Side-chain replacements in a nanobody directed at a LytTR family transcriptional regulator

The starting design is a nanobody (VHH) of 114 residues for which no reliable position on the target can be predicted. The target is a LytTR family transcriptional regulator from Burkholderiales, or possibly one domain of it. All structures and effects described here come from a structural model and, however plausible, remain unverified by experiment.

Target sequence: MPSGAPADLHQLLNQLVGQVRKPAPLEVIQAGVGKDVRLVRVEDVVYFEADSRYTRAVCTEGAGGEGAEGEVLIRSPLKELIAQLDPARFWQIHRAVIVNHRHIASAERIDDGRMVLTLRGRGEKLPVSRHFQSLFHAQ

Starting nanobody: DVQLQESGGGLVQAGGSLRLSCAASGSLSELKAVGWWRQAPGKEREFVARIRFTGFTDLADSVKGRFTISIDSAENTLALQMNRLKPEDTAVYYCFAEDDGEYWGQGTQVTVSS

In silico complex, binder last:
Amino acid sequence: MPSGAPADLHQLLNQLVGQVRKPAPLEVIQAGVGKDVRLVRVEDVVYFEADSRYTRAVCTEGAGGEGAEGEVLIRSPLKELIAQLDPARFWQIHRAVIVNHRHIASAERIDDGRMVLTLRGRGEKLPVSRHFQSLFHAQ
Amino acid sequence: DVQLQESGGGLVQAGGSLRLSCAASGSLSELKAVGWWRQAPGKEREFVARIRFTGFTDLADSVKGRFTISIDSAENTLALQMNRLKPEDTAVYYCFAEDDGEYWGQGTQVTVSS
């Protein structure tokens, strides 16, 4: 039995508004640390890395990370994060990595078919999957 | 599927060193992680060391300062350098790779005698 017109119309309108209205990009990550919740600003995240049961949010120095790599752990999968992050600032470069492009220093080709990113102020290099290498071309 | 083959195990006296190698059929750089687990007689398999695709390493507390894990990209091999070996390190050591699934080598025996 169809619902009454006012109730059906309100529900339909809410669904349509939700489909076309995009929420503001995620600004703060809330990570569990022991019994506490640690707040980390998204702009201070250098990259997100999927790791088995968690996502590592690797942060700039002083941004609230605590692990050996300056990270916090969150349960949000990368698929959910990429939908919430500002695409003008965050790029997926590997199925397991989303990087903040402001922290990329260079994209380096290291042999046939492989590419790595160097990062400002950090020593690790991030592999770029072949699918994502087209993001990096000289102007 | 990734095929893994370990080598380098053997008998060594306490305090000595061994270097294990693991050859992989596919590119190690395309995997989420590669590493080593071990299983002593009568015990459950336990984590030893791993390298994530970002290059960062994780080591079990029991081997920190004594074991070093590395990848030789040119040879496409994973290595575990084991120094200051103790009888407690006696175990079968398994090469392990993680991608969409889990892949294991057949294992190599390491025996540390007093």

Residues are numbered sequentially along each chain, not by an antibody numbering scheme. Each trial modifies the best design so far and is compared with it.

Trial 1. Ser29→Asp/Lys32→Asp/Phe56→Ser alters CDR1 and CDR2, whose original residues have no assignable contacts. The change seems to help predicted binding greatly, and all three replacements are carried forward. The binder now adopts a defined pose, with Asp32 packed against the target's His94 and Arg95 and forming a salt bridge to the latter. Asp29 grazes the target's Arg114, and Ser56 its Glu49 and Arg56. An acid plausibly suits Arg95 better than lysine does, although no single replacement can be credited.

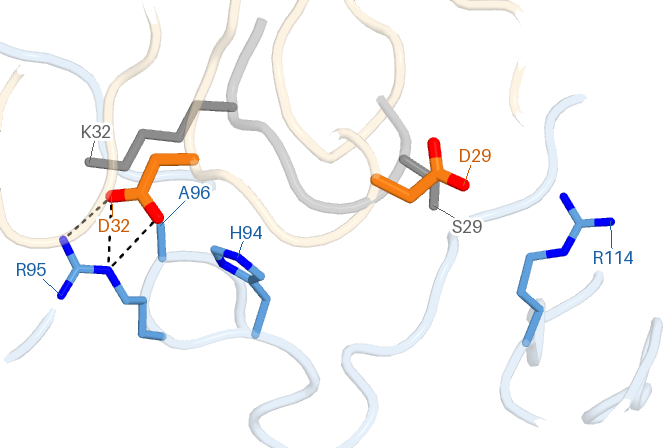
Lys32→Asp and Ser29→Asp near the target's His94, Arg95 and Arg114, with old side chains gray, new ones orange and target residues blue. Here and below, any dashes link polar atoms that lie close in one sampled model; the text follows the consensus of the predictions, so the two can differ.

Trial 2. Phe53→Asn/Ser56→Gly/Asp99→Ser spans CDR2 and CDR3. Phe53 rests on the target's His94, Pro127, Val128 and Ser129, Ser56 makes only glancing contact, and Asp99 has a backbone hydrogen bond to the target's Arg95. The combination is expected to weaken binding severely and is set aside. The pose becomes uncertain, perhaps through loss of the broad aromatic contact, though the three effects cannot be separated.

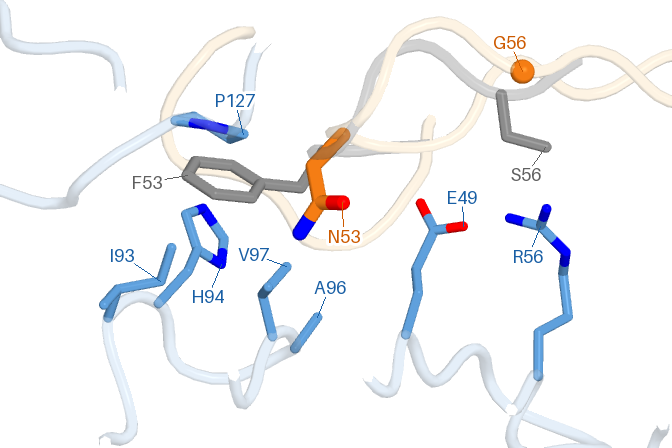
Phe53→Asn and Ser56→Gly, with the target's Glu49, Arg56, His94 and Pro127.

Trial 3. Glu98→Arg reverses the charge of a CDR3 residue that has no persistent contact with the target. Predicted affinity for the variant goes down sharply, and Glu98 stays. No dependable pose remains. The contacts do not explain this, although added positive charge may be unwelcome on a surface bearing several arginines.

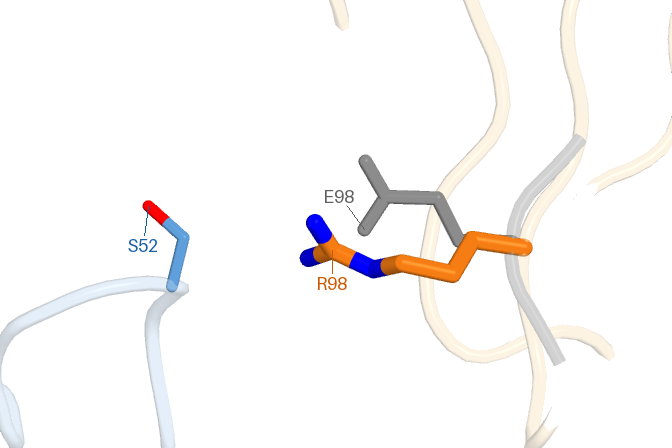
Glu98→Arg, laid onto the earlier design's pose, with the target's Ser52.

Trial 4. Asp32→Glu lengthens by one methylene the CDR1 acid that lies against the target's His94 and pairs with its Arg95. Relative to the best design so far, it is likely to be highly detrimental to binding, and it is not kept. The model can no longer place the binder. Since the charge is unchanged, the site probably also requires the shorter reach of aspartate.

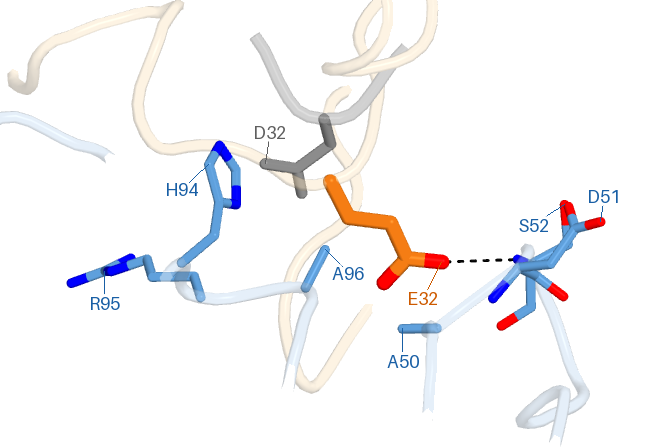
Asp32→Glu, with the target's His94, Arg95 and Ala96.

Trial 5. Thr54→Ser removes a methyl group in CDR2, where threonine contacts the target's Tyr47, Glu49, Val97 and Leu126 and hydrogen-bonds to Glu49. With this replacement, binding is predicted to go up substantially, and the variant becomes the best design so far. Ser54 keeps the Tyr47 contact and the hydrogen bond, while the backbones of both Ser54 and Phe53 now bond to the target's Glu49. Shedding the branch probably lets the loop settle around that carboxylate, outweighing the lost contact with Val97 and Leu126.

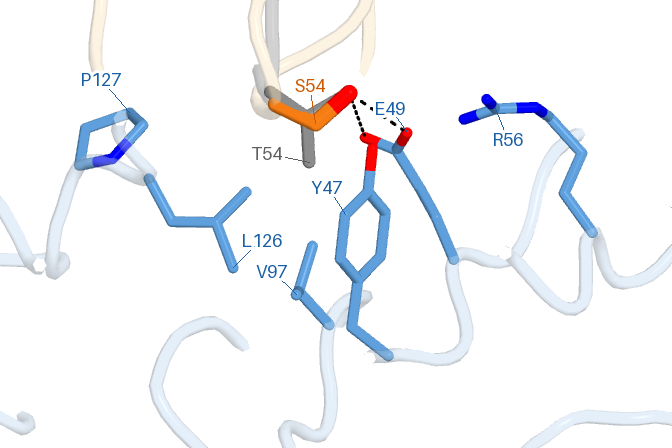
Thr54→Ser, with the target's Tyr47, Glu49, Val97 and Leu126.

Trial 6. Arg52→Leu replaces a CDR2 residue that lies against the target's Glu49 and Arg56 and forms a salt bridge with its Asp51. The prediction is essentially no change in binding, so Arg52 remains. Leu52 contacts only Glu49, while the binder's Glu30 and Arg50 gain packing against the target's Arg130 and Asp51, respectively. Losing the salt bridge may be offset by removing a positive charge from beside Arg56.

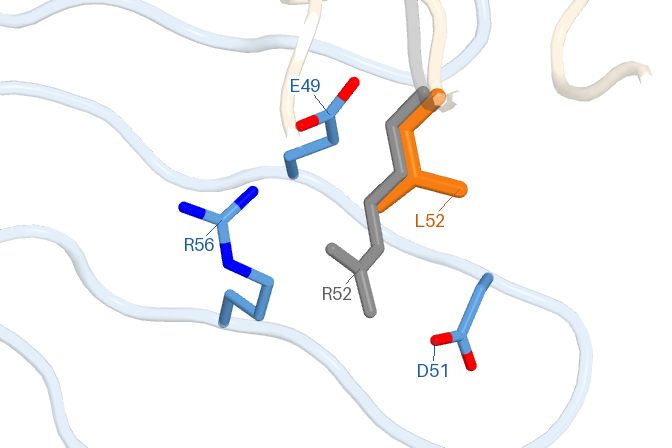
Arg52→Leu, with the target's Glu49, Asp51 and Arg56.

Trial 7. Glu30→Asp/Asp32→Tyr/Glu98→Tyr alters three acids. Glu30 hydrogen-bonds through its backbone to the target's His94, and also to Ser129 and the backbone of Arg130. Asp32 pairs with the target's Arg95, and Glu98 now brushes its Ser52. The change seems to hurt predicted binding badly and is discarded. The pose is unresolved. Tyrosine cannot preserve the salt bridge and a shorter residue 30 may miss its partners, but neither effect is isolated.

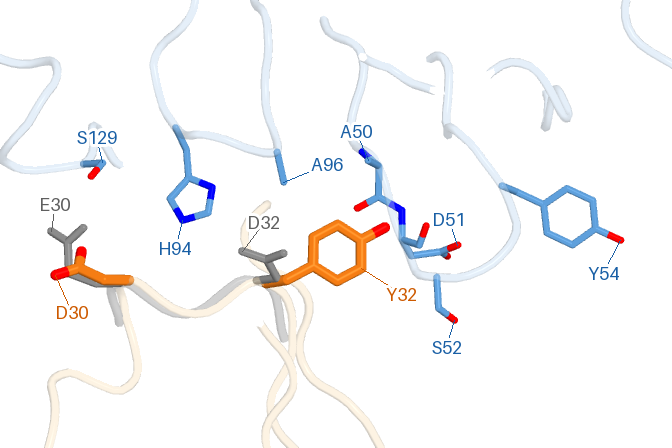
Asp32→Tyr and Glu30→Asp, laid onto the earlier design's pose, with the target's Asp51, His94 and Ser129.

Trial 8. Leu31→Gly/Asp32→Leu changes adjacent CDR1 residues, the first in marginal contact with the target's His94 and the second paired with its Arg95. The pair is expected to weaken binding considerably and is not adopted. No clear pose emerges. Leucine resembles aspartate in shape but lacks its charge, and glycine may also loosen the loop.

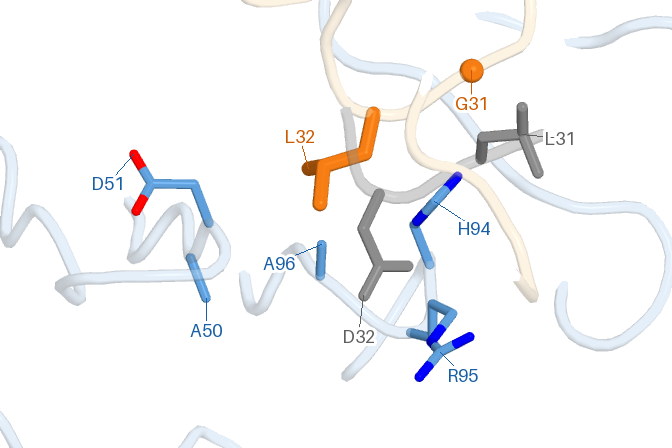
Asp32→Leu and Leu31→Gly, with the target's His94, Arg95 and Ala96.

Trial 9. Asp32→Leu/Ser54→Asn replaces the binder's partner for the target's Arg95 together with the serine that meets its Tyr47 and Glu49. Predicted affinity falls steeply, and both original residues stay. The binder has no settled position. Loss of the salt bridge could suffice, so the cost of asparagine itself is unknown.

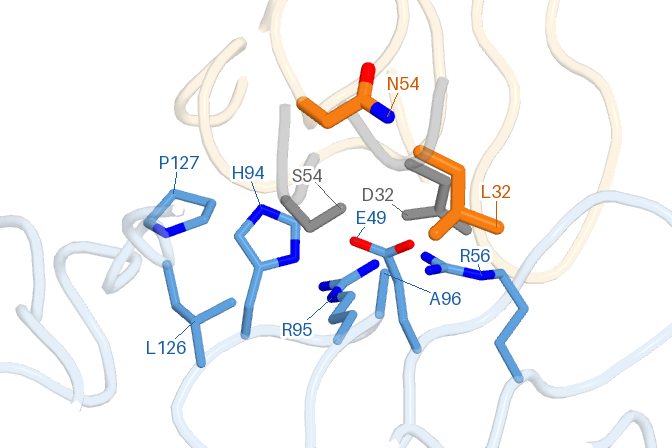
Ser54→Asn and Asp32→Leu, with the target's Glu49, Arg56, His94 and Arg95.

Trial 10. Glu98→Arg is now applied to the design carrying Ser54, in which Glu98 lightly touches the target's Ser52. It is likely to be strongly detrimental to binding relative to that design, and is dropped. The pose is again lost. So slight a contact hardly accounts for this, and an effect on overall charge or CDR3 shape is possible.

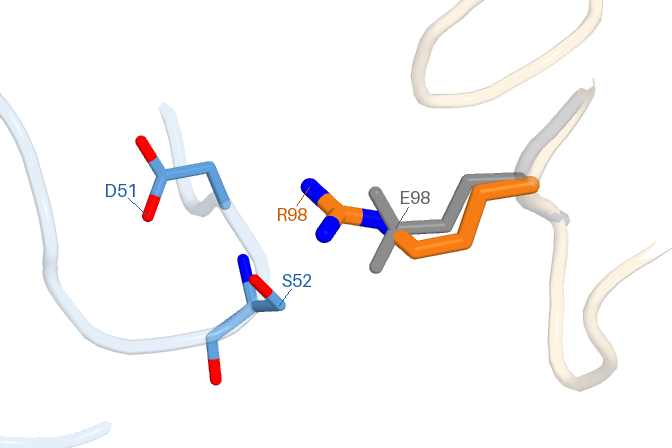
Glu98→Arg, laid onto the earlier design's pose, with the target's Asp51 and Ser52.

Trial 11. Arg52→Glu/Phe53→Arg/Ser56→Glu redistributes charge across CDR2. Arg52 pairs with the target's Asp51, Phe53 covers its His94 and Pro127 to Ser129, and Ser56 hydrogen-bonds to its Arg56. If these replacements are applied, binding is predicted to go down markedly, so none is retained. No credible pose is found. Glu52 would face the target's acidic Glu49 and Asp51, and Arg53 would put a charge where a nonpolar ring sat; either could contribute.

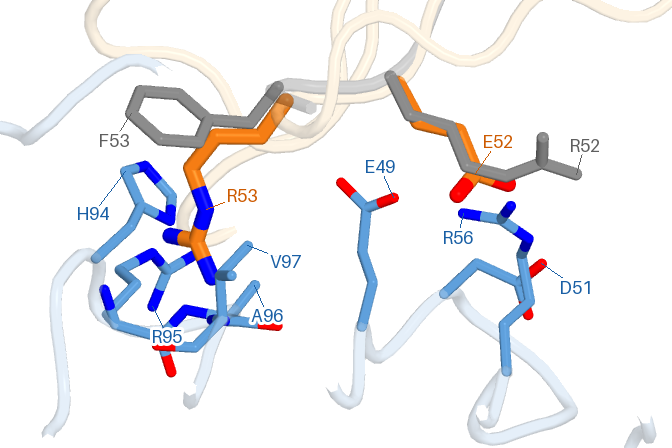
Phe53→Arg and Arg52→Glu, laid onto the earlier design's pose, with the target's Glu49, Asp51, Arg56 and His94.

Trial 12. Leu31→Lys/Arg52→Pro affects a CDR1 residue just touching the target's His94 and the CDR2 residue beside its Glu49, Asp51 and Arg56. The prediction is a much worse binder, which is not pursued and lacks a defined pose. Since leucine is tolerated at 52, losing arginine is an unlikely sole cause. Proline may distort CDR2, or lysine may disfavor the approach to the target's nearby Arg95.

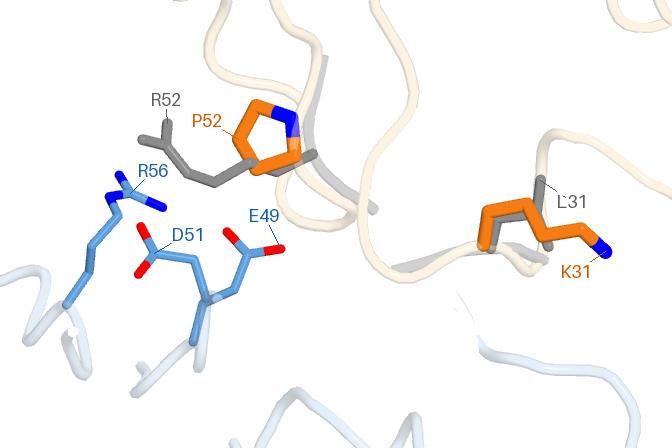
Arg52→Pro and Leu31→Lys, laid onto the earlier design's pose, with the target's Glu49, Asp51 and Arg56.

Trial 13. Phe53→His puts a smaller, more polar ring in place of the one lying on the target's His94, Pro127, Val128 and Ser129. The change seems to hurt greatly in the model, and Phe53 stays. His53 keeps the backbone bond to the target's Glu49, contacts Val97, and hydrogen-bonds to His94 and the Pro127 backbone, but no longer reaches Val128 or Ser129. Among other shifts, the binder's Glu30 and Ser56 lose their bonds to the target's Ser129 and Arg56, respectively. New polar contacts apparently cannot make up for broad nonpolar packing here.

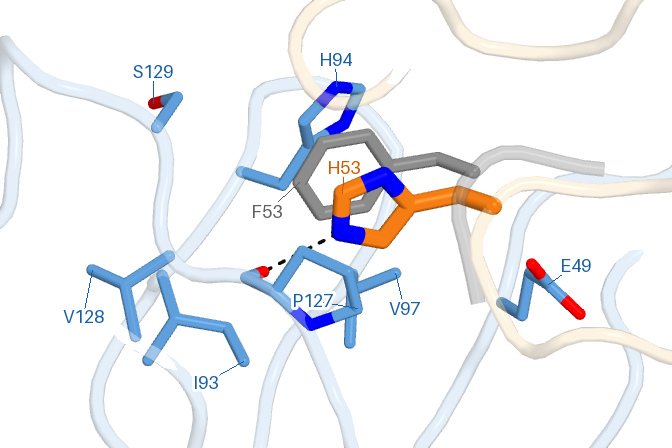
Phe53→His, with the target's His94, Val97, Pro127, Val128 and Ser129.

Trial 14. Asp32→Gly removes the CDR1 side chain that pairs with the target's Arg95. It is expected to weaken binding severely and is rejected. The binder can no longer be positioned. With glutamate also disfavored, this suggests that both the presence and the exact placement of the carboxylate matter.

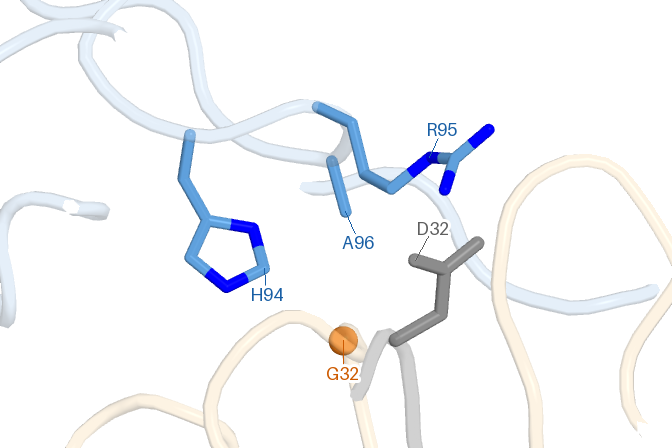
Asp32→Gly, with the target's His94, Arg95 and Ala96.

Trial 15. Glu30→Asp/Ser54→Asn shortens the CDR1 acid that reaches the target's Ser129 and Arg130 and enlarges the CDR2 residue bonded to its Glu49. Predicted affinity goes down sharply, and the best design so far is unchanged. The pose is indeterminate. Aspartate may fall short, or asparagine may crowd a site that prefers serine to threonine; neither is tested alone.

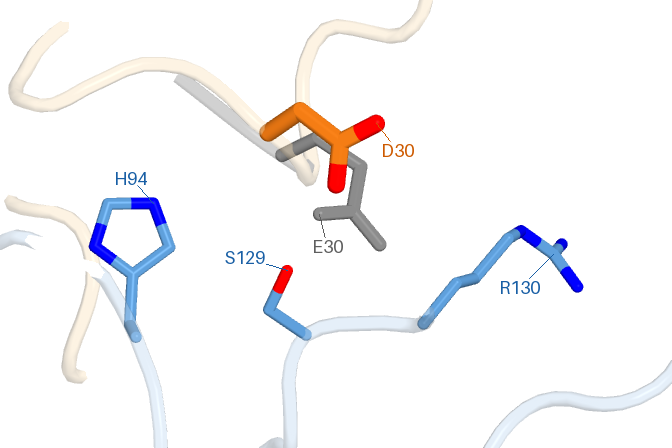
Glu30→Asp, laid onto the earlier design's pose, with the target's His94, Ser129 and Arg130.

Trial 16. Asp29→Leu/Arg52→Phe/Glu98→Arg involves all three CDRs. Asp29 and Glu98 skim the target's Arg114 and Ser52, respectively, while Arg52 pairs with its Asp51. The set is likely to be very detrimental to binding relative to the best design so far, and is abandoned. No reliable pose results. Glu98→Arg has this effect by itself, so little can be inferred about the other two.

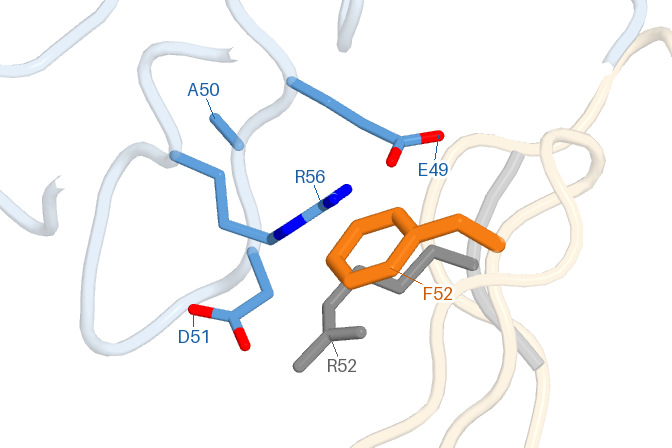
Arg52→Phe, with the target's Glu49, Asp51 and Arg56.

Trial 17. Asp99→Ala truncates a CDR3 residue that engages the target's Arg95 through both a backbone hydrogen bond and a salt bridge. With it, binding is predicted to go down, and Asp99 is kept. Ala99 preserves the backbone bond, and the binder's Glu98 gains hydrogen bonding to the target's Ser52. The missing salt bridge probably explains the decline, which is milder than that from removing the Asp32 side chain.

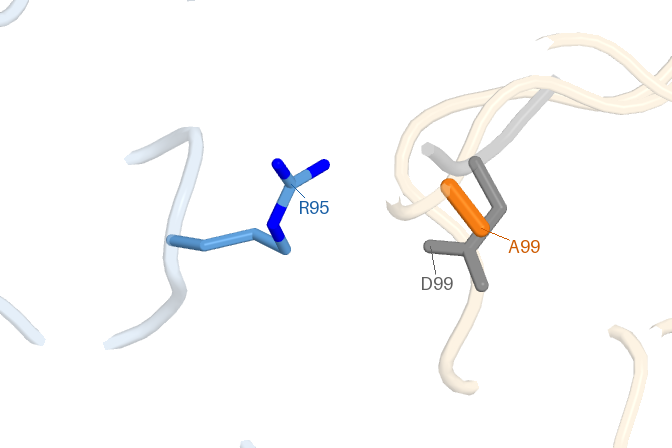
Asp99→Ala, with the target's Arg95.

Trial 18. Arg52→Leu/Asp58→Lys changes two CDR2 residues: Arg52, paired with the target's Asp51 but close to its Arg56, and Asp58, which has no lasting target contact. The prediction is a better binder, and both replacements are carried forward. Leu52 packs against the target's Glu49, Asp51 and Arg56, Phe53 extends onto its Val97, and Ser56 hydrogen-bonds to its Glu69. Because Arg52→Leu alone is neutral, the gain seems to need Lys58, alone or in combination. Lys58 itself makes no steady contact, so any influence is presumably indirect, through charge or loop shape.

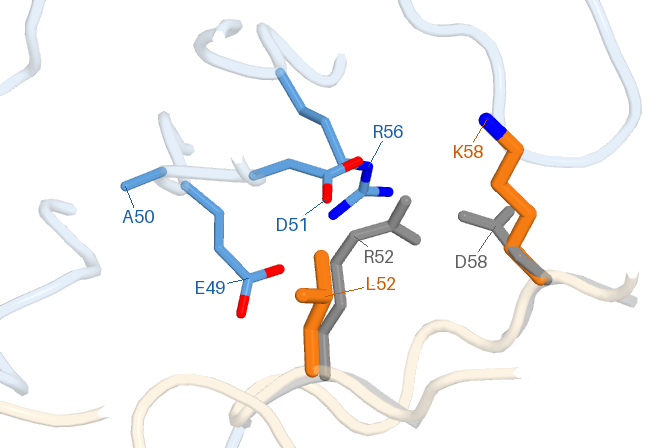
Arg52→Leu and Asp58→Lys, with the target's Glu49, Asp51 and Arg56.

The best design overall is that of trial 18, carrying Ser29→Asp/Lys32→Asp/Arg52→Leu/Thr54→Ser/Phe56→Ser/Asp58→Lys. It is predicted to bind far better than the starting design, with a confidently modelled interface.

Final nanobody: DVQLQESGGGLVQAGGSLRLSCAASGSLDELDAVGWWRQAPGKEREFVARILFSGSTKLADSVKGRFTISIDSAENTLALQMNRLKPEDTAVYYCFAEDDGEYWGQGTQVTVSS

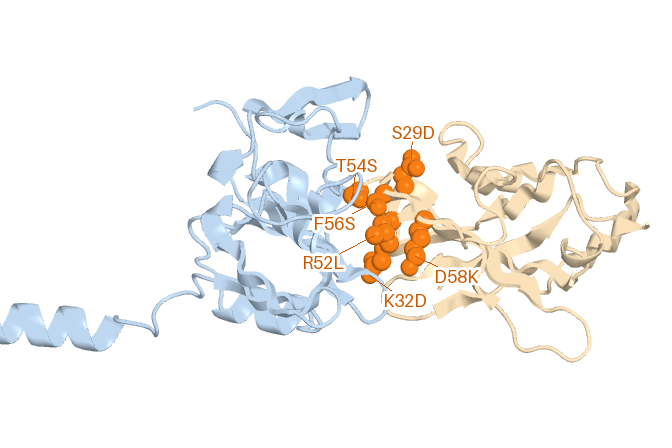
The whole final complex, with the target pale blue, the binder pale orange and side chains that differ from the start as orange spheres.

Against this target, the predictions favor an acidic CDR1 and a closely fitted CDR2. The best-supported choices on the binder are a short acid, Asp32, for the target's Arg95; a nonpolar ring, Phe53, over its His94, Val97 and Pro127 to Ser129; and a small hydroxyl residue, Ser54, which joins the loop backbone in bonding to its Glu49. Glu30 reaches the target's Ser129 and Arg130, although its length is never varied alone. Around these, the binder's Arg50 pairs with the target's Asp51 despite lying near Arg56, Ser56 bonds to the target's Glu69, and Leu52 is favored when accompanied by Lys58. The CDR3 acids Glu98 and Asp99 also appear worth keeping, though neither is among the final design's main contacts.

The predictions disfavor lengthening or removing the acid at binder position 32, a more polar ring at 53, a branched side chain at 54, arginine at 98 and loss of the acid at 99. They reward fit more than charge or hydrogen bonding alone, since a single methylene or methyl group can greatly change the expected binding.